Mutations in an antibody Fv designed against a FeoA-like domain

This site asks a binder to cover exposed aromatic rings while accommodating the lysine and arginine side chains around them. The rings suit nonpolar surfaces, whereas the charged groups need polar partners or water. The target is a ferrous iron transporter FeoA-like domain-containing protein from Bacillota. All structures and binding outcomes here are predicted, and none is measured.

Target sequence: MVELSKLKAGEKGKIVSVFLPEETAFRLRILGFSQGREITLLKRSFFSRTFLVATEDGRVGLRRKTAEKILLSAENGSVSGAE

Starting Fv: VH: QVQLQQSGAELVKPGASVKLSCKASGYTFTSYEIYWVKQRPGQGLEWIGEIEPLVGITNFNEKFKSKATLTVDKSSSTAYMQLSSLTSEDSAVYYCTRMSYHSYWGQGTLVTVSA VL: DIQMTQSPASLSVSVGETVTITCRASENNQKYVAWYQQKQGKSPQLLVYAASKLADGVPSRFSGSGSGTQYSLKINSLQSEDFGSYYCQHGSDEGVTFGGGTKLEIK

Predicted structure:
């Protein structure tokens, strides 16, 4: 398992769990962060404070503290981003 | 050429609010964060916060979290910072900047808070 | 909070001299260190990024070095156009912090 905050740009993963307060976790599920759903990290901010994520339902910006609490099943990147 | 063009000087009274603008050109606006920096006269640089312009997510220096509000208008490639409840401590030059391996700075906006 | 302690606060030197400005970070973050020049009445301009890499168009008399908590900007053979203020800057997932600045006066 890997934290979403540890992905490289272009990497994908499937949601295993979300370790956040239920109100926040519920809002994230509405945005496409349900168990088993695939997400892609599109980019991270220059200082890694903001993570732009593609879900099946659209694009979502996450602060680092949120991204650290979203755990994925690790997949080898089908598209690697360079920084 | 990458350019960040900031709005003109402001003279405002204590307790008021002011909204500063930073118009970007010469690059894809939604690809880079915009940072805001404060500089009081004769003083150093102080980071206020940043905004990711595609989805509008922000991060702040805790000192400024209740003072500053950051927004963008993607259609005009413009970032905004609103400063609220102004005091004399808010009198400064305010810069917008695109901090990266190629750093670009606006020319600065002078805000003067005078009773 | 990460703090950057920059020294000296000011320096009066002659054209042709070599100057070293230092910054000490309160923690070893190793994410990003940059140096900026700010001439009177102007916005800051990037000189060095990633501790030691010169920005485009910056004269080779400027150099950056350091690691861990200690970083330096060196200006060899000072020119009259080099006067102004210099700032170190540290950026990380914890935030962005500037050093207090060094005012370089040429005499």
């Amino acid at each position: 398992m890997v934290e979403l905050s540890k992905l490289k740009a272009g990497e994908k993963g499937k949601i295993v769990s979300v370790f956040l307060p239920e109100e926040t976790a519920f809002r994230l599920r509405i945005l496409g962060f349900s168990q088993g759903r695939e997400i892609t990290l599109l980019k991270r901010s220059f200082f890694s404070r903001t993570f732009l994520v593609a879900t099946e339902d659209g694009r979502v910006g996450l602060r680092r503290k949120t991204a650290e609490k979203i755990l994925l099943s690790a997949e080898n990147g089908s598209v690697s981003g360079a920084e | 050429q990458v350019q960040l063009q900031q709005s003109g000087a402001e003279l405002v009274k204590p307790g008021a609010s002011v909204k500063l603008s930073c118009k970007a050109s010469g690059y894809t606006f939604t690809s880079y964060e915009i940072y805001w920096v404060k500089q009081r006269p004769g003083q150093g640089l102080e980071w206020i916060g940043e905004i990711e312009p595609l989805v509008g997510i922000t991060n702040f220096n805790e000192k400024f979290k209740s003072k500053a509000t950051l927004t963008v208008d993607k259609s005009s490639s413009t970032a905004y910072m609103q400063l609220s409840s102004l005091t004399s401590e808010d009198s400064a030059v305010y810069y917008c900047t695109r901090m990266s391996y190629h750093s670009y700075w606006g020319q600065g906006t002078l805000v003067t808070v005078s009773a | 909070d990460i703090q950057m302690t920059q020294s000296p606060a000011s320096l009066s030197v002659s054209v042709g001299e070599t100057v070293t400005i230092t910054c000490r970070a309160s923690e070893n973050n190793q994410k990003y260190v940059a140096w900026y020049q700010q001439k009177q009445g102007k916005s800051p301009q990037l000189l060095v990024y990633a501790a030691s890499k010169l920005a485009d168009g910056v004269p080779s008399r400027f150099s950056g070095s350091g690691s861990g908590t200690q970083y330096s900007l060196k200006i060899n053979s000072l020119q009259s156009e080099d006067f102004g203020s210099y700032y170190c800057q540290h950026g990380s997932d914890e935030g962005v912090t500037f050093g207090g600045g060094t005012k370089l006066e040429i005499k």

Numbering is sequential along each chain. The target presents a loop, S45 to R49, that carries F46 and F47, beside strand residues including K43, T50, L52 and R59 to R63, and the helical R64. At the start, heavy CDR-H2 lies along the strands, heavy E50 pairs with target R49, and both chains surround the phenylalanines.

Modelling heavy M99D with light S92L suggests much poorer binding than the starting design. Heavy M99, in CDR-H3, packs against target F47, while light S92, in CDR-L3, only grazes F47 and R49. The variant cannot be placed reliably. A carboxylate against the ring is a plausible cost, although the bulkier leucine may contribute.

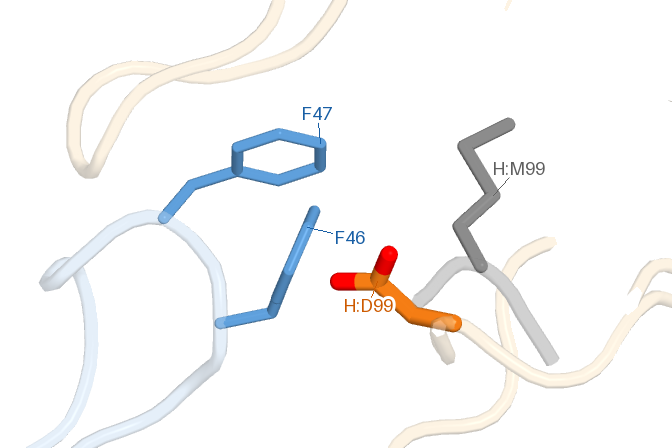
Heavy M99D overlaid on the earlier pose near target F46 and F47, with the old side chain gray, the new one orange and target residues blue. The close-ups each come from a single predicted structure, whose polar contacts are dashed; some don't hold up in repeat predictions, and the text doesn't count them.

Consider heavy E33Q with heavy Y35I: predicted affinity is sharply lowered. In CDR-H1, E33 lies against target S45 and Y35 against F47. The pair removes a charge and an aromatic ring, and either loss could explain the uncertain pose.

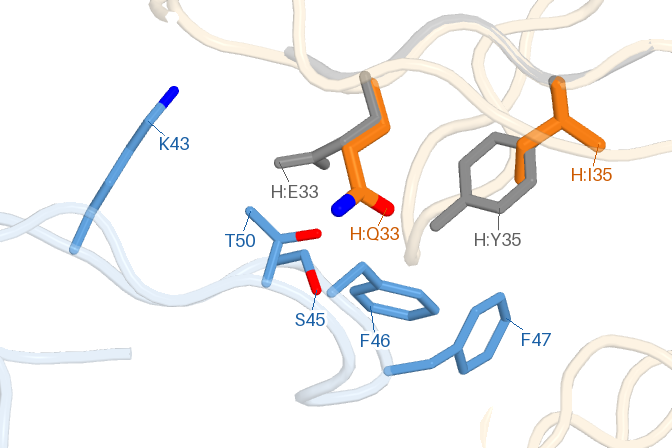
Heavy E33Q and Y35I overlaid on the earlier pose near target S45, F46 and F47.

Introduced together, heavy E52D, heavy L54E and light S92D roughly preserve predicted binding. The shorter heavy D52 still touches target T50 but loses the salt bridge to K43. Heavy E54 keeps the leucine's contact with target L52 and adds a salt bridge to R59. Light D92 gains a backbone hydrogen bond with target R49, and light E94 pairs with R64. Gains and losses appear to cancel, and the starting design is retained.

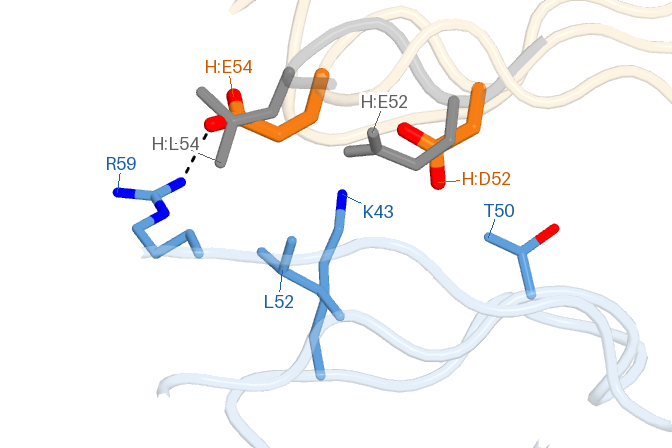
Heavy E52D and L54E with target K43, T50, L52 and R59.

Once heavy I57E and heavy N59T are in the sequence, expected affinity is far lower. Heavy I57 rests on target T50, G61, L62 and R63, while heavy N59 lies against R49 and hydrogen-bonds to T50. No dependable pose emerges. Glutamate may be too polar for this strand surface, and threonine may not reach as asparagine does.

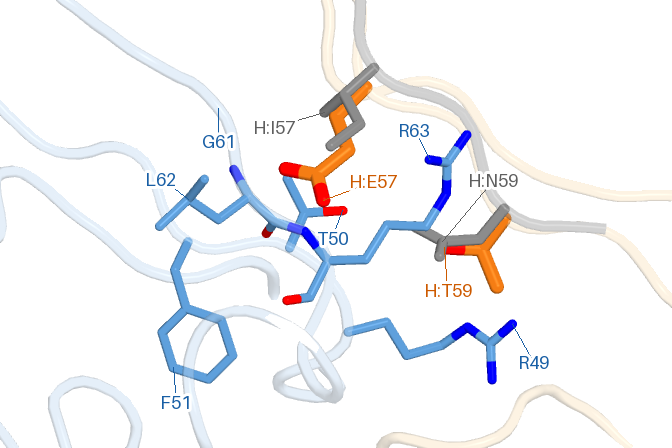
Heavy I57E and N59T overlaid on the earlier pose near target R49, T50, G61 and R63.

For heavy V55H with light Y32P, the prediction is much worse binding. Heavy V55 only brushes target L52 and G61, but light Y32, in CDR-L1, covers both F46 and F47. Proline removes that aromatic cover and constrains the backbone, which may explain the unresolved pose, although the histidine is not tested alone.

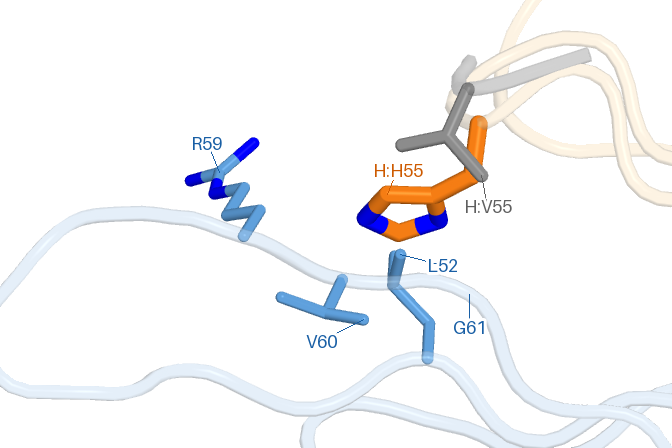
Heavy V55H overlaid on the earlier pose near target L52, R59 and G61.

On this prediction, heavy Y101N with light G91F would make binding far weaker. Heavy Y101 packs against target F46, and light G91 sits at the edge of F47. The placement becomes uncertain, perhaps because one ring is lost where it was useful and another is added where there is little room.

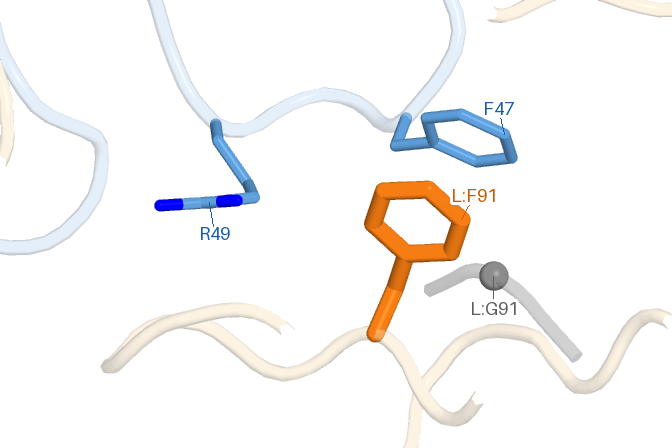
Light G91F with target F47 and R49.

Modelling heavy V55I, heavy S100W and light E94N suggests a large loss of binding. Heavy V55I is a modest enlargement at the rim, whereas tryptophan adds considerable bulk where heavy S100 meets target F46. Light E94, which has a backbone hydrogen bond with target R49, loses its charge. Crowding is possible, but the pose is too uncertain to separate the causes.

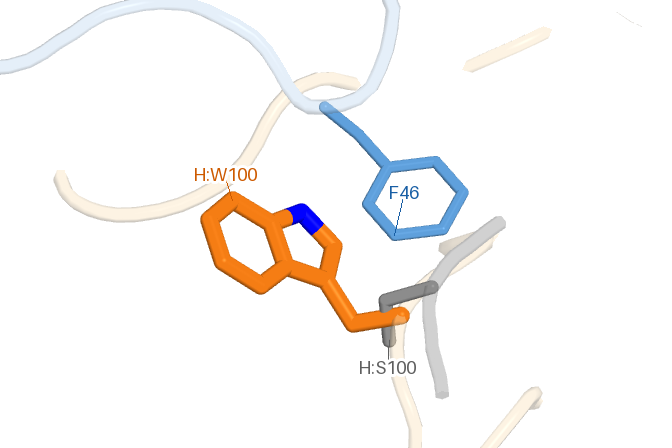
Heavy S100W overlaid on the earlier pose beside target F46.

Consider heavy M99L with light D93Y: predicted affinity is raised. Leucine keeps the methionine's nonpolar contact with target F47. Light D93 had touched target S48 and R64, formed backbone hydrogen bonds with F47 and R49, and made a salt bridge to R64. Tyrosine gives up the salt bridge and mainly packs against R64. An aromatic ring can suit arginine's flat charged group, but the contacts alone do not explain the gain. Both mutations are carried forward as the best design so far.

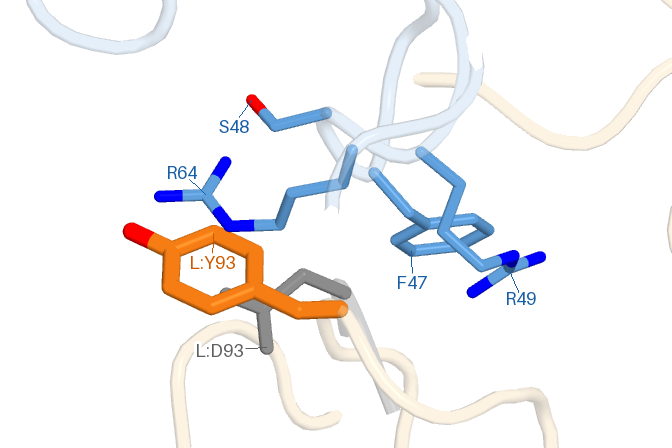
Light D93Y with target F47, S48, R49 and R64.

Added to the best design so far, heavy E33Y, T58N and N59S greatly loosen predicted binding, leaving no credible pose. Tyrosine brings bulk beside target S45, and serine may be too short to keep the hydrogen bond from heavy N59 to T50. Heavy T58 meets target R63 through a backbone hydrogen bond, which asparagine could in principle retain.

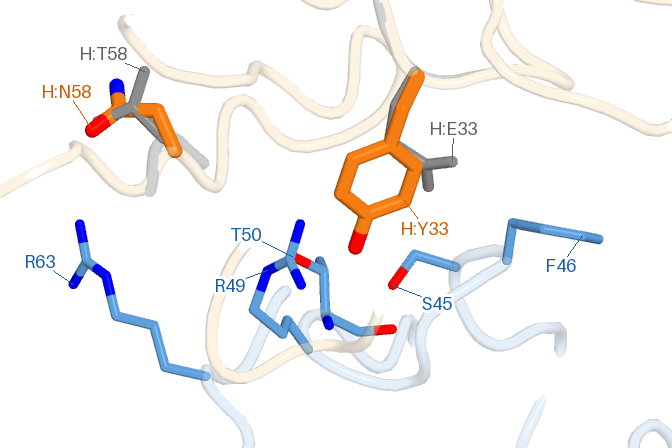
Heavy E33Y and T58N overlaid on the earlier pose near target S45, F46 and R63.

With heavy N59G and light G91H in place, expected affinity is much lower. Glycine removes the side chain that meets target R49 and T50, while histidine again puts a ring at the glycine bordering F47. Either could account for the poorly defined complex.

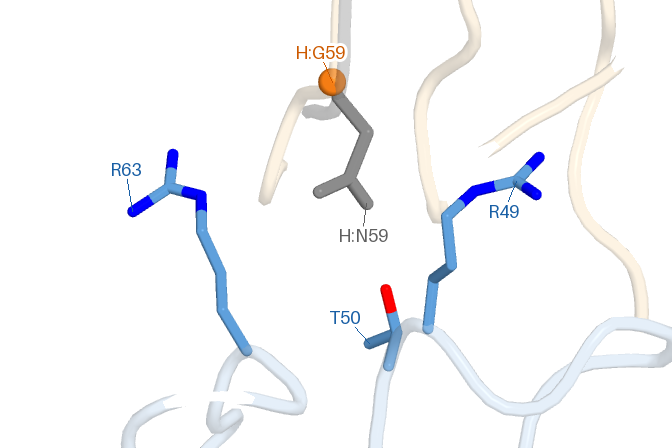
Heavy N59G overlaid on the earlier pose near target R49, T50 and R63.

For heavy Y35R, heavy N59D and light S92T, the forecast is far worse binding, without a settled pose. Arginine replaces a ring against target F47 and brings positive charge toward a basic site. Aspartate lacks the amide donor that heavy N59 may offer target T50. Threonine adds a branch at light S92, which now has a backbone hydrogen bond with target R49.

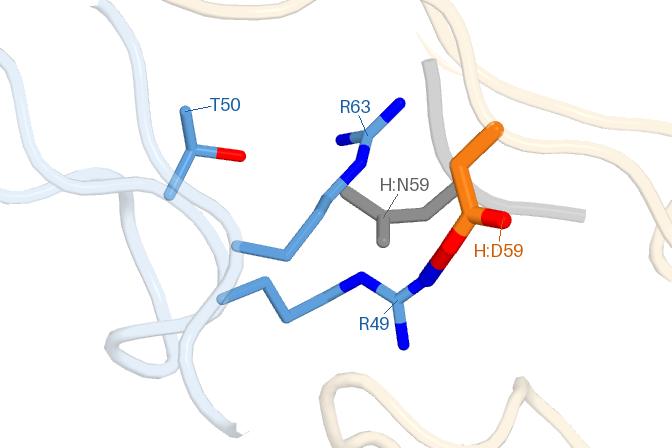
Heavy N59D with target R49, T50 and R63.

On this prediction, heavy E33H with heavy Y35L would weaken binding severely. The side chains facing target S45 and F47 again change together, and placement is again unreliable. Leucine is nonpolar but lacks tyrosine's flat ring and hydroxyl, while histidine removes the negative charge. Which matters more remains open.

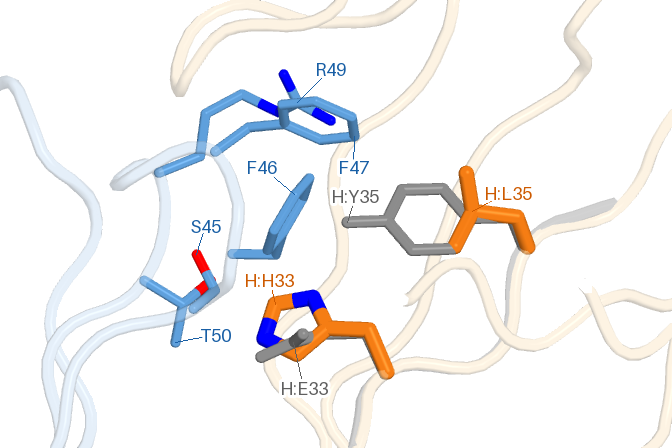
Heavy E33H and Y35L overlaid on the earlier pose near target S45, F46 and F47.

Modelling heavy I57L with light G95P points to much poorer binding and yields no trustworthy pose. Leucine preserves the nonpolar character facing target T50, G61 and R63. Light G95 has a backbone hydrogen bond with target R49, and proline, being rigid and lacking an amide hydrogen, could disrupt that part of CDR-L3.

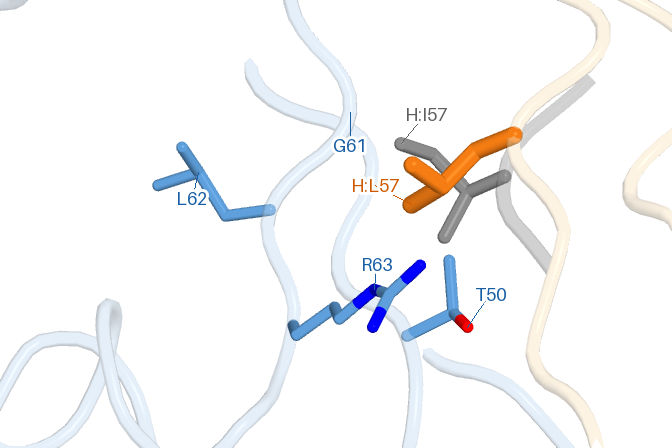
Heavy I57L with target T50, G61, L62 and R63.

Consider heavy Y35R with heavy I57P: computed affinity falls steeply. Arginine again replaces the ring against target F47. Proline shortens the side chain resting on target T50, G61 and R63 and may distort CDR-H2. With the pose undetermined, both remain suspects.

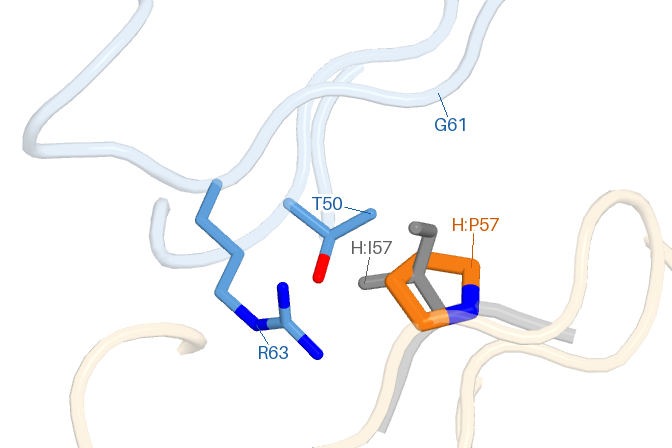
Heavy I57P overlaid on the earlier pose near target T50, G61 and R63.

Introduced into the best design so far, heavy T58P and light V96L tighten predicted binding. Heavy P58 keeps the backbone hydrogen bond with target R63 and may stiffen CDR-H2. Light L96 still packs against target F47 and may fill the space better than valine, although heavy L99 loses that contact. Heavy E33 gains a hydrogen bond to the backbone of target F46. Light Y93 replaces light S92 as a backbone partner of target R49, and heavy S31 loses its bond with K43. Both mutations are kept, with their separate contributions unknown.

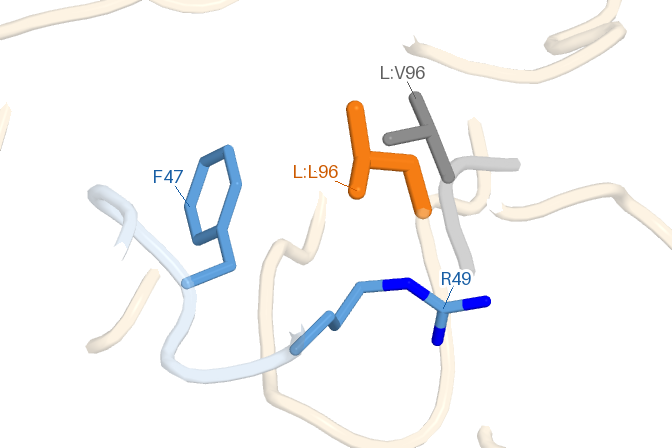
Light V96L with target F47 and R49.

Once heavy L54E, heavy I57L and light G95S are added, expected affinity is higher, and this variant becomes the best design so far. Heavy E54 retains contact with target L52 and again forms a salt bridge to R59, this time with heavy E52 still paired to K43. Heavy L57 trades contact with target T50 for L62 while staying on G61 and R63. Light S95 forms a backbone hydrogen bond with target R49, which the glycine had come to touch only lightly. Light S92 regains its bond with R49, while light Y93 loses backbone bonds and heavy N59 no longer packs against R49. The salt bridge plausibly helps, though no mutation is isolated. Tolerance of heavy I57L here suggests that light G95P caused the earlier loss.

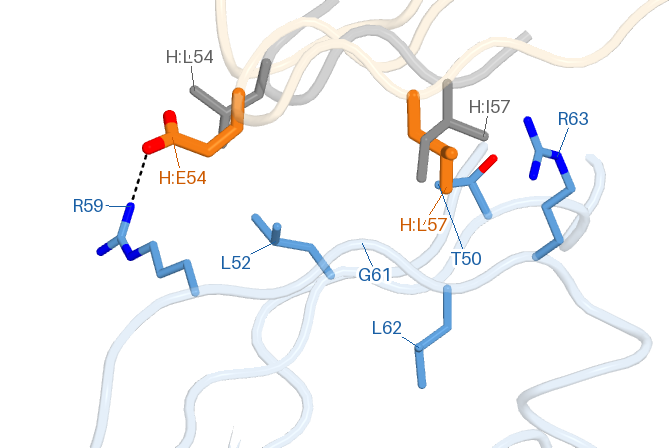
Heavy I57L and L54E with target L52, R59, G61, L62 and R63.

The best design overall carries heavy L54E, I57L, T58P and M99L with light D93Y, G95S and V96L. It is predicted to bind far better than the start, with moderate confidence in the modelled interface.

Final Fv: VH: QVQLQQSGAELVKPGASVKLSCKASGYTFTSYEIYWVKQRPGQGLEWIGEIEPEVGLPNFNEKFKSKATLTVDKSSSTAYMQLSSLTSEDSAVYYCTRLSYHSYWGQGTLVTVSA VL: DIQMTQSPASLSVSVGETVTITCRASENNQKYVAWYQQKQGKSPQLLVYAASKLADGVPSRFSGSGSGTQYSLKINSLQSEDFGSYYCQHGSYESLTFGGGTKLEIK

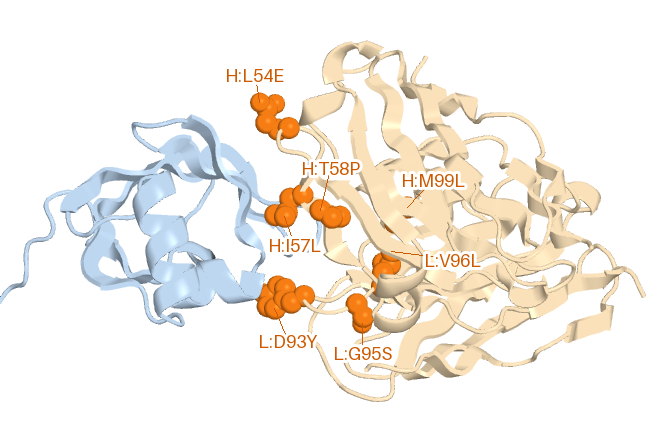
The final complex, with the target pale blue, the binder pale orange and side chains that differ from the start as orange spheres.

The predictions favor aromatic and aliphatic cover for target F46 and F47, supplied by heavy Y35 and Y101 and light Y32 and L96. They favor glutamates at heavy 50, 52 and 54 to pair with target R49, K43 and R59, a nonpolar side chain at heavy 57 over G61 to R63, and tyrosine at light 93 against R64. Heavy N59 and the CDR-L3 backbone supply hydrogen bonds to target T50 and R49. Because mutations come in groups, the cautions are provisional: avoid new charges against target F47, bulk at light 91 or heavy 100, replacement of heavy E33, Y35 or N59, and proline at light 32, light 95 or heavy 57, although it is accommodated at heavy 58.